# Mutating a helical minibinder against a TadE-like protein

The starting design was a 69-residue minibinder that laid two helices along a helix of its target, a TadE-like domain-containing protein from Nocardioides. All structures were computer models, and effects on binding were predicted from them, not measured.

Target sequence: MPLLFLILFGTLQYGFYFFSLQAGNQAAREAARRAAVGDMPTCTAFVDYVKSRVGRANFGNTITVKRTYTNAAPNTLPATEVGDLVTVTVSYRSIDMNVPFIPTPGGTAQIETSADTRVERVEALPAVAPETCS

Starting design: DKEKEKEELKKQITITIILIIIDLSILEFLLKKPPSKETEFEIKLAIITIIILIINLKAQIENLKELEQ

Here is the predicted structure of the unmutated complex.
Amino acid sequence: MPLLFLILFGTLQYGFYFFSLQAGNQAAREAARRAAVGDMPTCTAFVDYVKSRVGRANFGNTITVKRTYTNAAPNTLPATEVGDLVTVTVSYRSIDMNVPFIPTPGGTAQIETSADTRVERVEALPAVAPETCS
Amino acid sequence: DKEKEKEELKKQITITIILIIIDLSILEFLLKKPPSKETEFEIKLAIITIIILIINLKAQIENLKELEQ
């Protein structure tokens, strides 16, 4: 029965990894939509929102959040305008169960997800170039 | 880009389906065994893992549909 337990725990490990990956993808997409309408203008509020959307899918591991703005028009920098691209990147580790003889998904169970959307409103947006939130 | 993200997602879907098939085969094998504390735990673990994998598969397919729009 040791082989059976290895296979069951191996598939459970992959289940947790895919769960974390889906949670990260969803958190990034929802955070990007919120940023696009000028919600959560402070970096602290934005990071807290992303962490709440990840929930427990990070298994207590540190979550790194990046929010960057890319201007659609090259003539005016660093001001953020409607039509600019906002990119949100969410990074963290999933759980690593160290199942013997079975490779850990993502190498070290590392998750890195991102989402892009266009800025729709500029109220309460930062007036300056891309920043890293942590 | 969008095409790379679709290919990666299709790979994830394929892996998830394979894992479900593996766990269903294990569950069928365990259900043929006489009841014991160890067998009951293995059955519960298999069922929980299959449920997690099915939820993941549904989410993966929905994400793929969004990318194809």

The binder's first helix ran from Gln12 and Ile15, on target Phe18, to Ile26, among target Leu4, Ile7 and Leu8. After a loop, the second helix ran back from target Phe5, past Gly15, to the polar Gln22 and Arg29. Each mutant was made from, and compared with, the best design so far, called the template. Mutated residues are always the binder's.

## L30V+T49A

Leu30 in the first helix grazed target Leu4, and Thr49 in the second rested on target Thr11 and Leu12. The model found the mutant about as likely to bind as the template, which was kept. Val30 and Ala49 only brushed those partners, suggesting that threonine was dispensable, although new contacts elsewhere may have compensated.

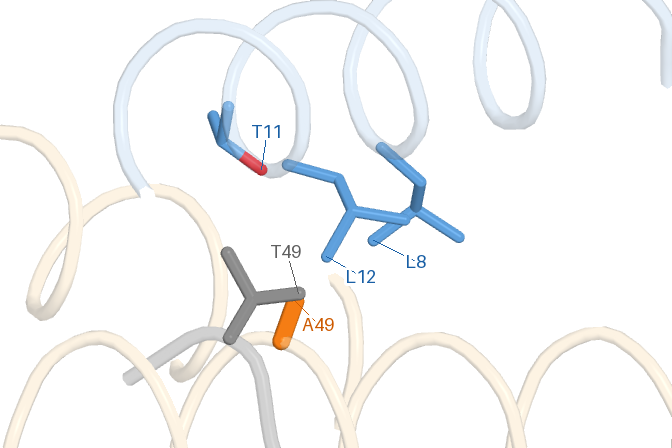
T49A beside target Leu8, Thr11 and Leu12, with the old side chain gray, the new one orange and target residues blue. Each close-up shows one of several predicted models, with close polar atoms joined by dashes; the text goes by what most predictions agree on, which may be fewer bonds.

## L19K+I26L+E42S

Leu19 lay against target Thr11 and Tyr14, Ile26 against target Leu4, Ile7 and Leu8, and Glu42 against target Phe5. By the model, binding became far less likely. The mutant could not be placed reliably, so its contacts were unknown. Burying a charged lysine may have been costly, but no mutation was tested alone.

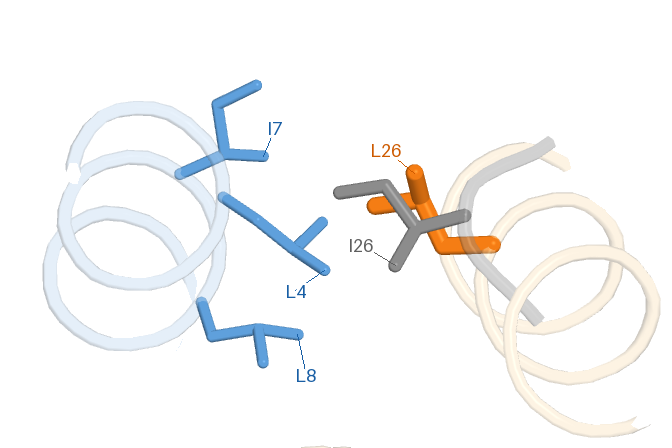
I26L beside target Leu4, Ile7 and Leu8.

## T16V+F41I+N63Y

Thr16 skimmed target Phe18, Phe41 leaned on target Phe5, and Asn63 hydrogen-bonded to target Gln22 and Arg29. This mutant was less likely to bind, by the model. Val16 packed against Phe18 and Ile41 against Phe5, while Tyr63 lay on target Asn25 and Arg29 without either hydrogen bond. Losing those polar interactions was a plausible cause.

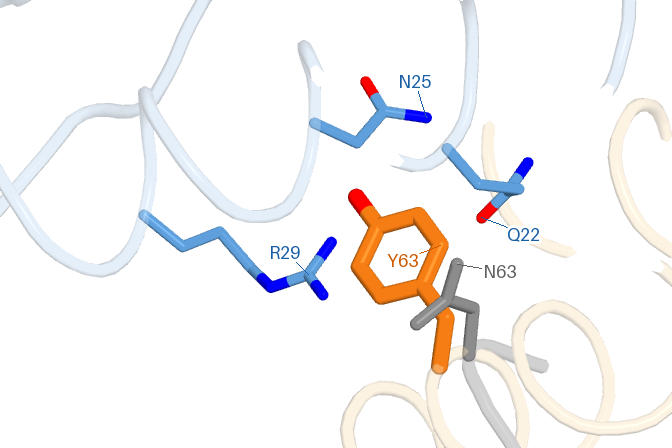
N63Y with target Gln22, Asn25 and Arg29.

## E38V+E42M+T49F

Along the second helix, Glu38 and Glu42 touched target Phe5, and Thr49 met target Thr11 and Leu12. The predicted likelihood of binding fell. Val38 lost steady contact, Met42 reached target Met1, Leu4 and Phe5, and Phe49 covered target Leu8, Phe9 and Leu12. Binder Ile52 left target Gly15, so the bulky ring may have disturbed the fit between helices.

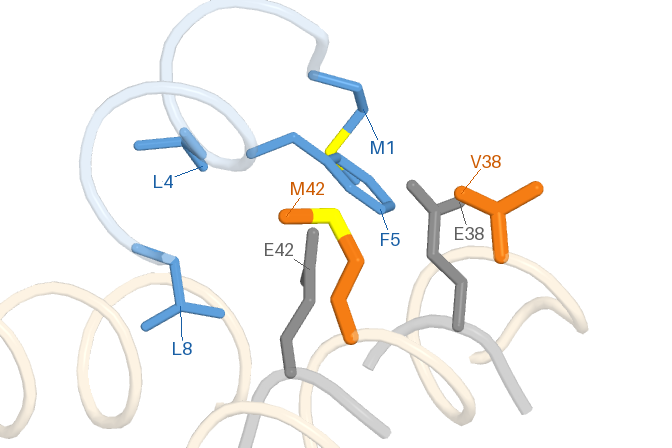
E42M and E38V near target Met1, Leu4, Phe5 and Leu8.

## I26F+T49L+N63Q

Ile26 sat among target Leu4, Ile7 and Leu8, Thr49 touched target Thr11 and Leu12, and Asn63 bonded to target Gln22 and Arg29. The model judged this mutant far less likely to bind and found no dependable arrangement for it. All three side chains grew, and crowding at positions 26 and 49 was one possible explanation.

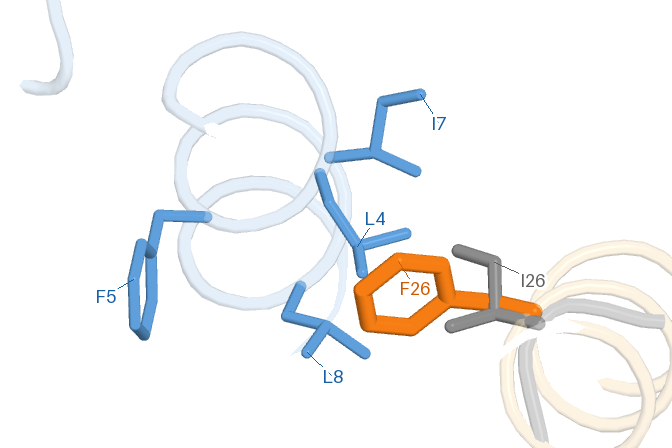
I26F, laid onto the template's pose, beside target Leu4, Phe5, Ile7 and Leu8.

## L19I+T49A+A59S

Leu19 contacted target Thr11 and Tyr14, Thr49 contacted target Thr11 and Leu12, and Ala59 just reached target Gln22. Binding was less likely, according to the model. Ile19 and Ser59 kept the same partners, and Ala49 retained Leu12. Since T49A had been tolerated earlier, suspicion fell on the other two, though the contacts did not explain the decline.

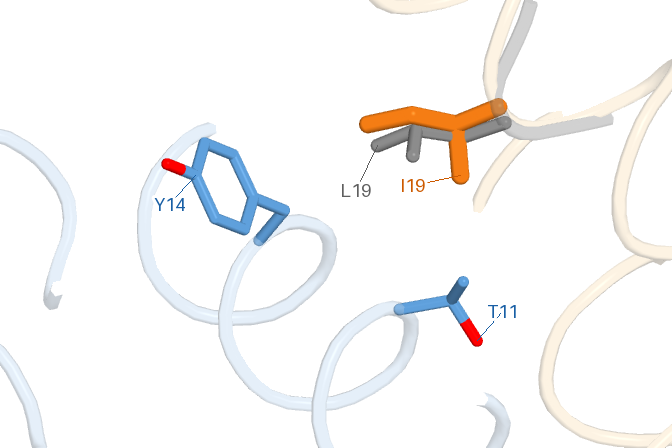
L19I with target Thr11 and Tyr14.

## T16A+E38Y

Thr16 lay at the edge of target Phe18, and Glu38 rested against target Phe5. The pair made binding less likely in the model. Ala16 remained marginal, and Tyr38 only grazed Phe5 despite its ring. Poorer packing there may have mattered, as Val38 had also lost that contact.

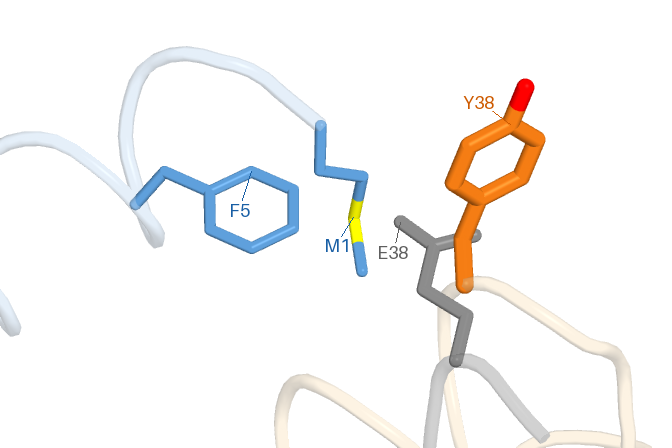
E38Y near target Met1 and Phe5.

## F41I+L45V+N63Q

Phe41 touched target Phe5, Leu45 spanned target Leu8 and Phe9, and Asn63 bonded to target Gln22 and Arg29. The predicted chance of binding hardly moved, and the template stayed. Ile41 kept Phe5, Val45 kept Phe9, and binder Glu42 picked up Leu8. Unlike tyrosine, Gln63 preserved the hydrogen bond to Gln22, which may explain its tolerance here.

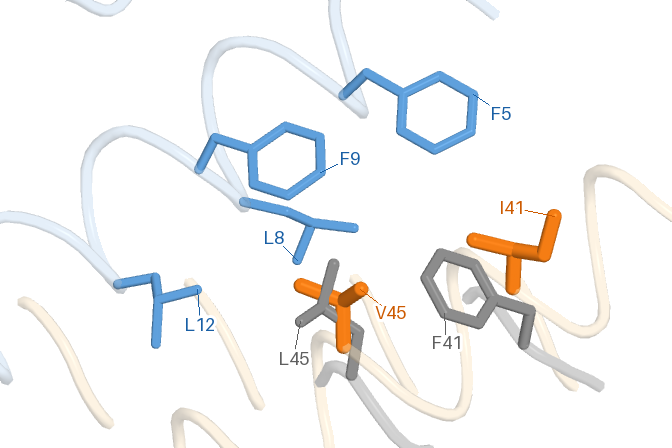
L45V and F41I beside target Phe5, Leu8, Phe9 and Leu12.

## D23A+F41E+T49A

Asp23 in the first helix hydrogen-bonded to target Thr11, Phe41 lay on target Phe5, and Thr49 on target Thr11 and Leu12. This combination was far less likely to bind, by the model. Glu41 still touched Phe5 and Ala49 touched Leu12, but Ala23 had no stable partner. Thr11 had lost both packing and a bond, perhaps leaving its hydroxyl buried and unsatisfied.

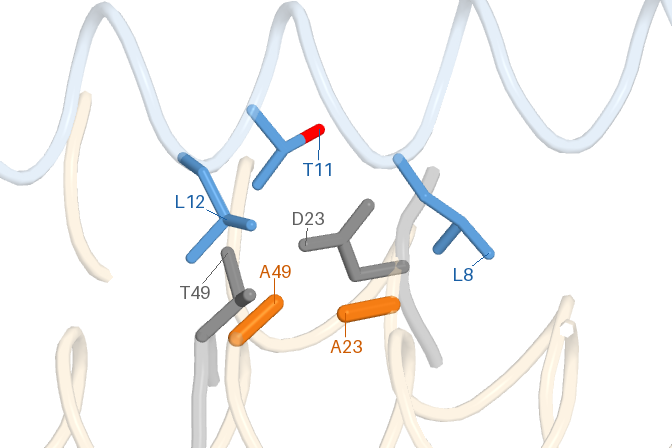
T49A and D23A around target Leu8, Thr11 and Leu12.

## K33Q+L53H+K65E

Lys33 in the loop rested on target Met1. In the second helix, Leu53 brushed target Thr11 and Gly15, and Lys65 had no lasting contact. The model rated this mutant more likely to bind, and it became the template. His53 hydrogen-bonded to the backbone of Thr11 and packed against target Tyr14, while Gln33 loosened from Met1 and Glu65 stayed free. The new bond was an appealing explanation, but histidine's share could not be separated from the charge changes.

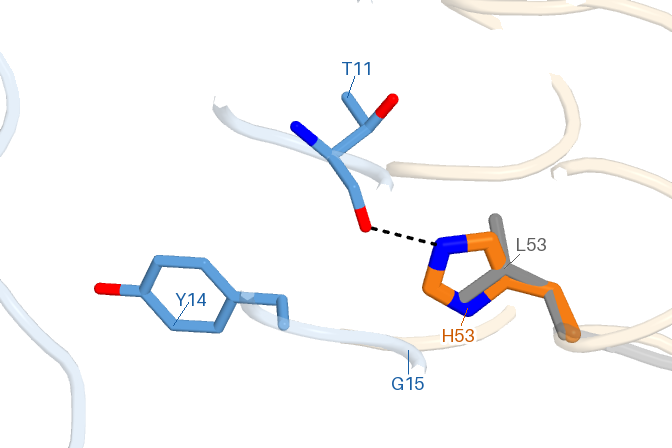
L53H with target Thr11, Tyr14 and Gly15.

## E42R+L45M+N56M

In the new template, Glu42 touched target Phe5 and Leu8, and Leu45 touched target Leu8 and Phe9. Asn56 bonded to the backbone of target Gly15 and lay against target Phe18. Binding became far less likely in the model, with no trustworthy placement. Glycine leaves the backbone accessible to a short amide, so methionine may have fitted poorly, though the other mutations could also have been responsible.

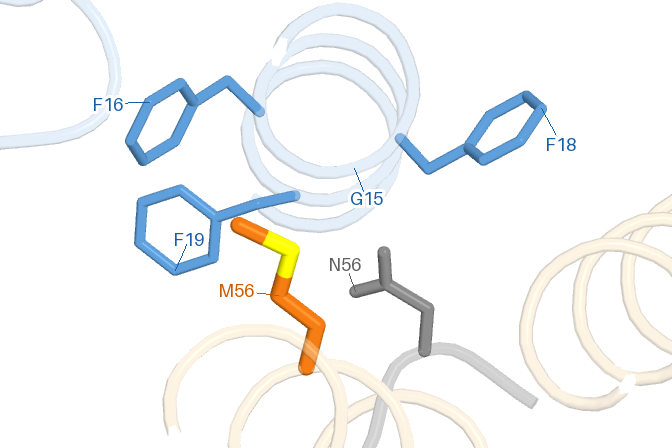
N56M beside target Gly15, Phe16, Phe18 and Phe19.

## L19F+D23E+Q33N

Leu19 covered target Thr11 and Tyr14, Asp23 bonded to that threonine, and Gln33 skimmed target Met1. The mutant was about equally likely to bind, by the model, and was not carried forward. Phe19 kept leucine's partners, Asn33 lost contact, and Glu23 maintained the hydrogen bond. The contrast with alanine suggested that position 23 needed a bonding group more than an exact length.

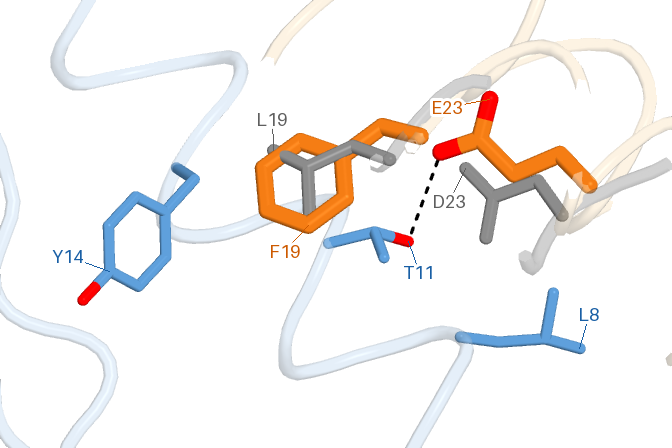
L19F and D23E with target Leu8, Thr11 and Tyr14.

## I15V+T16S

Ile15 pressed against target Phe18, which Thr16 only grazed. Trimming both left the predicted likelihood of binding essentially unchanged, and the template was retained. Val15 still packed against the ring and Ser16 stayed peripheral, so the removed carbons seemed to matter little.

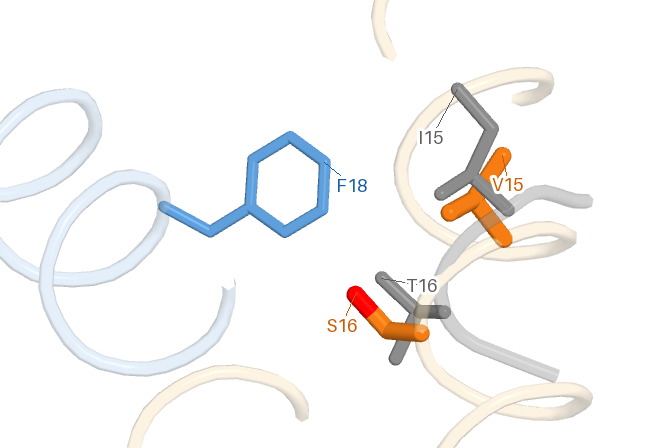
I15V and T16S beside target Phe18.

## Q12R+Q33N+F41L

Gln12 lay on target Phe18, Gln33 brushed target Met1, and Phe41 met target Phe5. By the model, binding was about as likely as before, so the template stood. Arg12 kept Phe18 and reached target Leu21, while Asn33 and Leu41 kept their predecessors' contacts. Position 41 apparently did not need an aromatic ring.

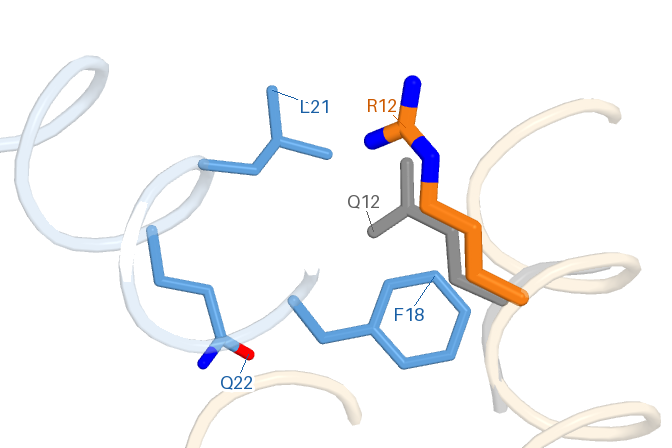
Q12R with target Phe18, Leu21 and Gln22.

## E5Q+E38Q+Q60M

Glu5 had no steady partner, Glu38 touched target Phe5 and bonded to the backbone of target Met1, and Gln60 skimmed target Phe18 and Gln22. Binding was more likely, by the model, and all three mutations entered the template. Gln5 bonded to the backbone of target Ser114, Gln38 kept only Phe5, and Met60 settled against Phe18 and Gln22. Binder Glu66 also formed a salt bridge with target Arg29. Methionine's flexible, nonpolar chain probably suited the ring, although the gain belonged to the set.

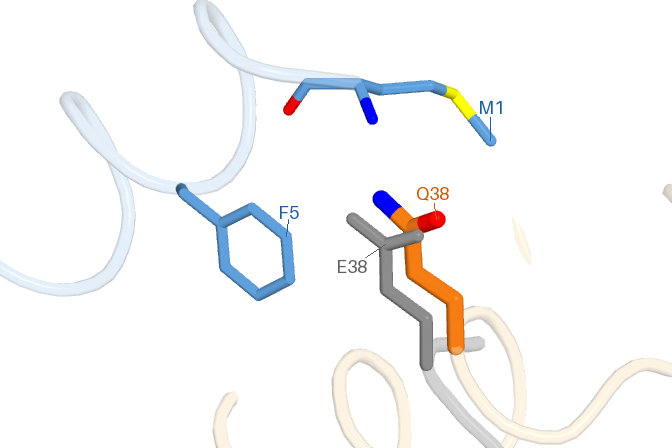
E38Q near target Met1 and Phe5.

## Q12V+I15R+N63I

Gln12 touched target Phe18 and Leu21 and bonded to target Gln22. Ile15 also lay on Phe18, and Asn63 bonded to target Gln22 and Arg29. The modelled chance of binding dropped steeply, and no reliable complex emerged. The mutations plausibly reversed the local chemistry, offering hydrocarbon to polar partners and a charge to a nonpolar patch.

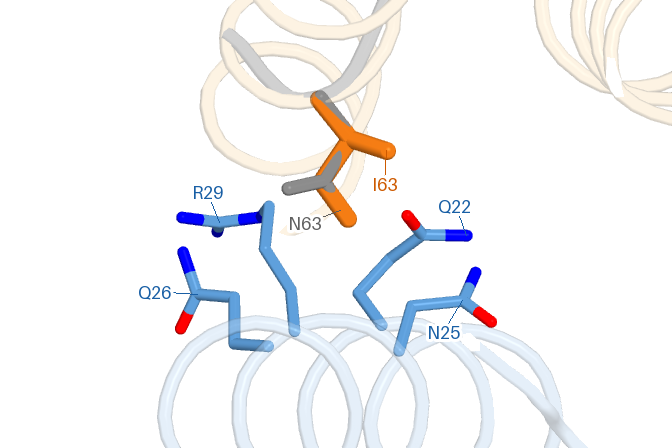
N63I, laid onto the template's pose, beside target Gln22, Asn25, Gln26 and Arg29.

## F41E+I52L

Phe41 rested on target Phe5, and Ile52 sat over target Gly15. This mutant was more likely to bind, by the model, and replaced the template. Glu41 scarcely reached Phe5, whereas Leu52 spread across target Gly15, Phe16 and Phe19. Leucine branches farther from the backbone than isoleucine and may have filled the hollow above glycine better. Glutamate might also have suited an exposed edge, and neither was tested alone.

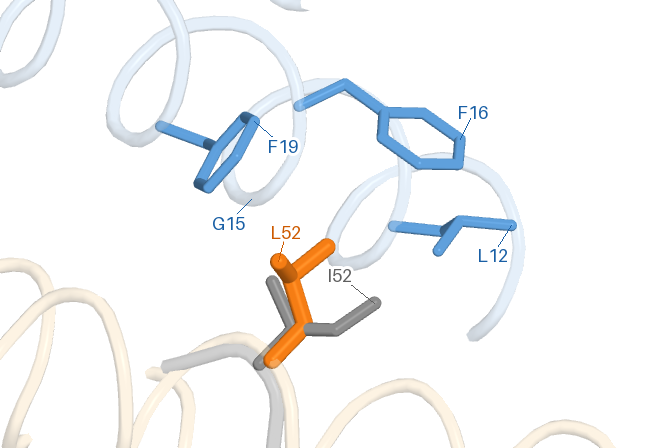
I52L with target Leu12, Gly15, Phe16 and Phe19.

## I26V+M60G

Ile26 contacted target Leu4, Ile7 and Leu8, and Met60 covered target Phe18 and Gln22. The model made this mutant less likely to bind, so the template remained. Val26 lost Ile7, and Gly60 kept only a faint contact with Gln22. Reduced packing was the likely cause, perhaps compounded by glycine's tendency to destabilize helices.

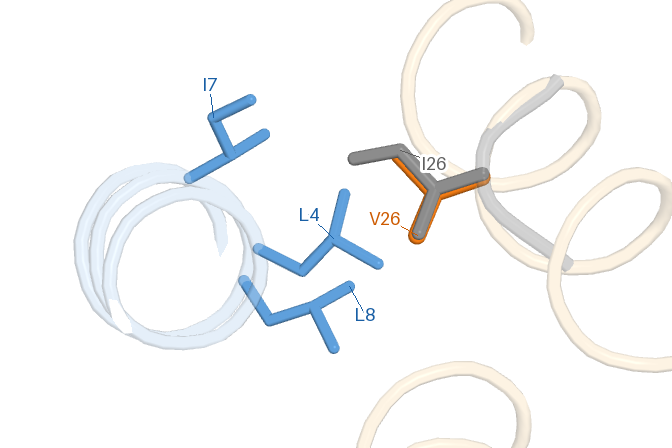
I26V beside target Leu4, Ile7 and Leu8.

## The final design

The best design combined K33Q+L53H+K65E, E5Q+E38Q+Q60M and F41E+I52L. By the model, it was far more likely to bind than the starting design, and its interface was predicted with confidence.

Final sequence: DKEKQKEELKKQITITIILIIIDLSILEFLLKQPPSKQTEEEIKLAIITIILHIINLKAMIENLEELEQ

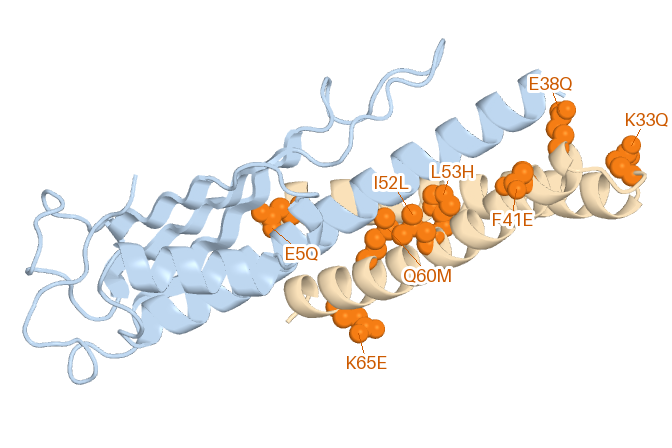
The final complex, with the target pale blue, the binder pale orange and side chains that differ from the start as orange spheres.

## What this target wants from a binder

The predictions favored nonpolar side chains fitted along the target helix: binder Ile26 on target Leu4, Ile7 and Leu8, binder Leu45 on target Phe5, Leu8 and Phe9, and binder Leu19 on target Thr11 and Tyr14. Farther along, they favored binder Leu52 over target Gly15, and binder Ile15 and Met60 against target Phe18.

They also favored well-placed polar groups. Aspartate or glutamate at binder position 23 bonded to target Thr11, and binder His53 and Asn56 reached the target's backbone. At the polar end, binder Gln12 and Asn63 bonded to target Gln22, and binder Glu66 paired with target Arg29. Binder positions 33 and 41 were comparatively permissive.

Because mutations came in groups, the warnings remained inferences. The predictions argued against removing hydrogen-bonding groups at 23, 56 or 63, putting positive charge at 15 or 19, adding bulk at 49, and replacing Ile26.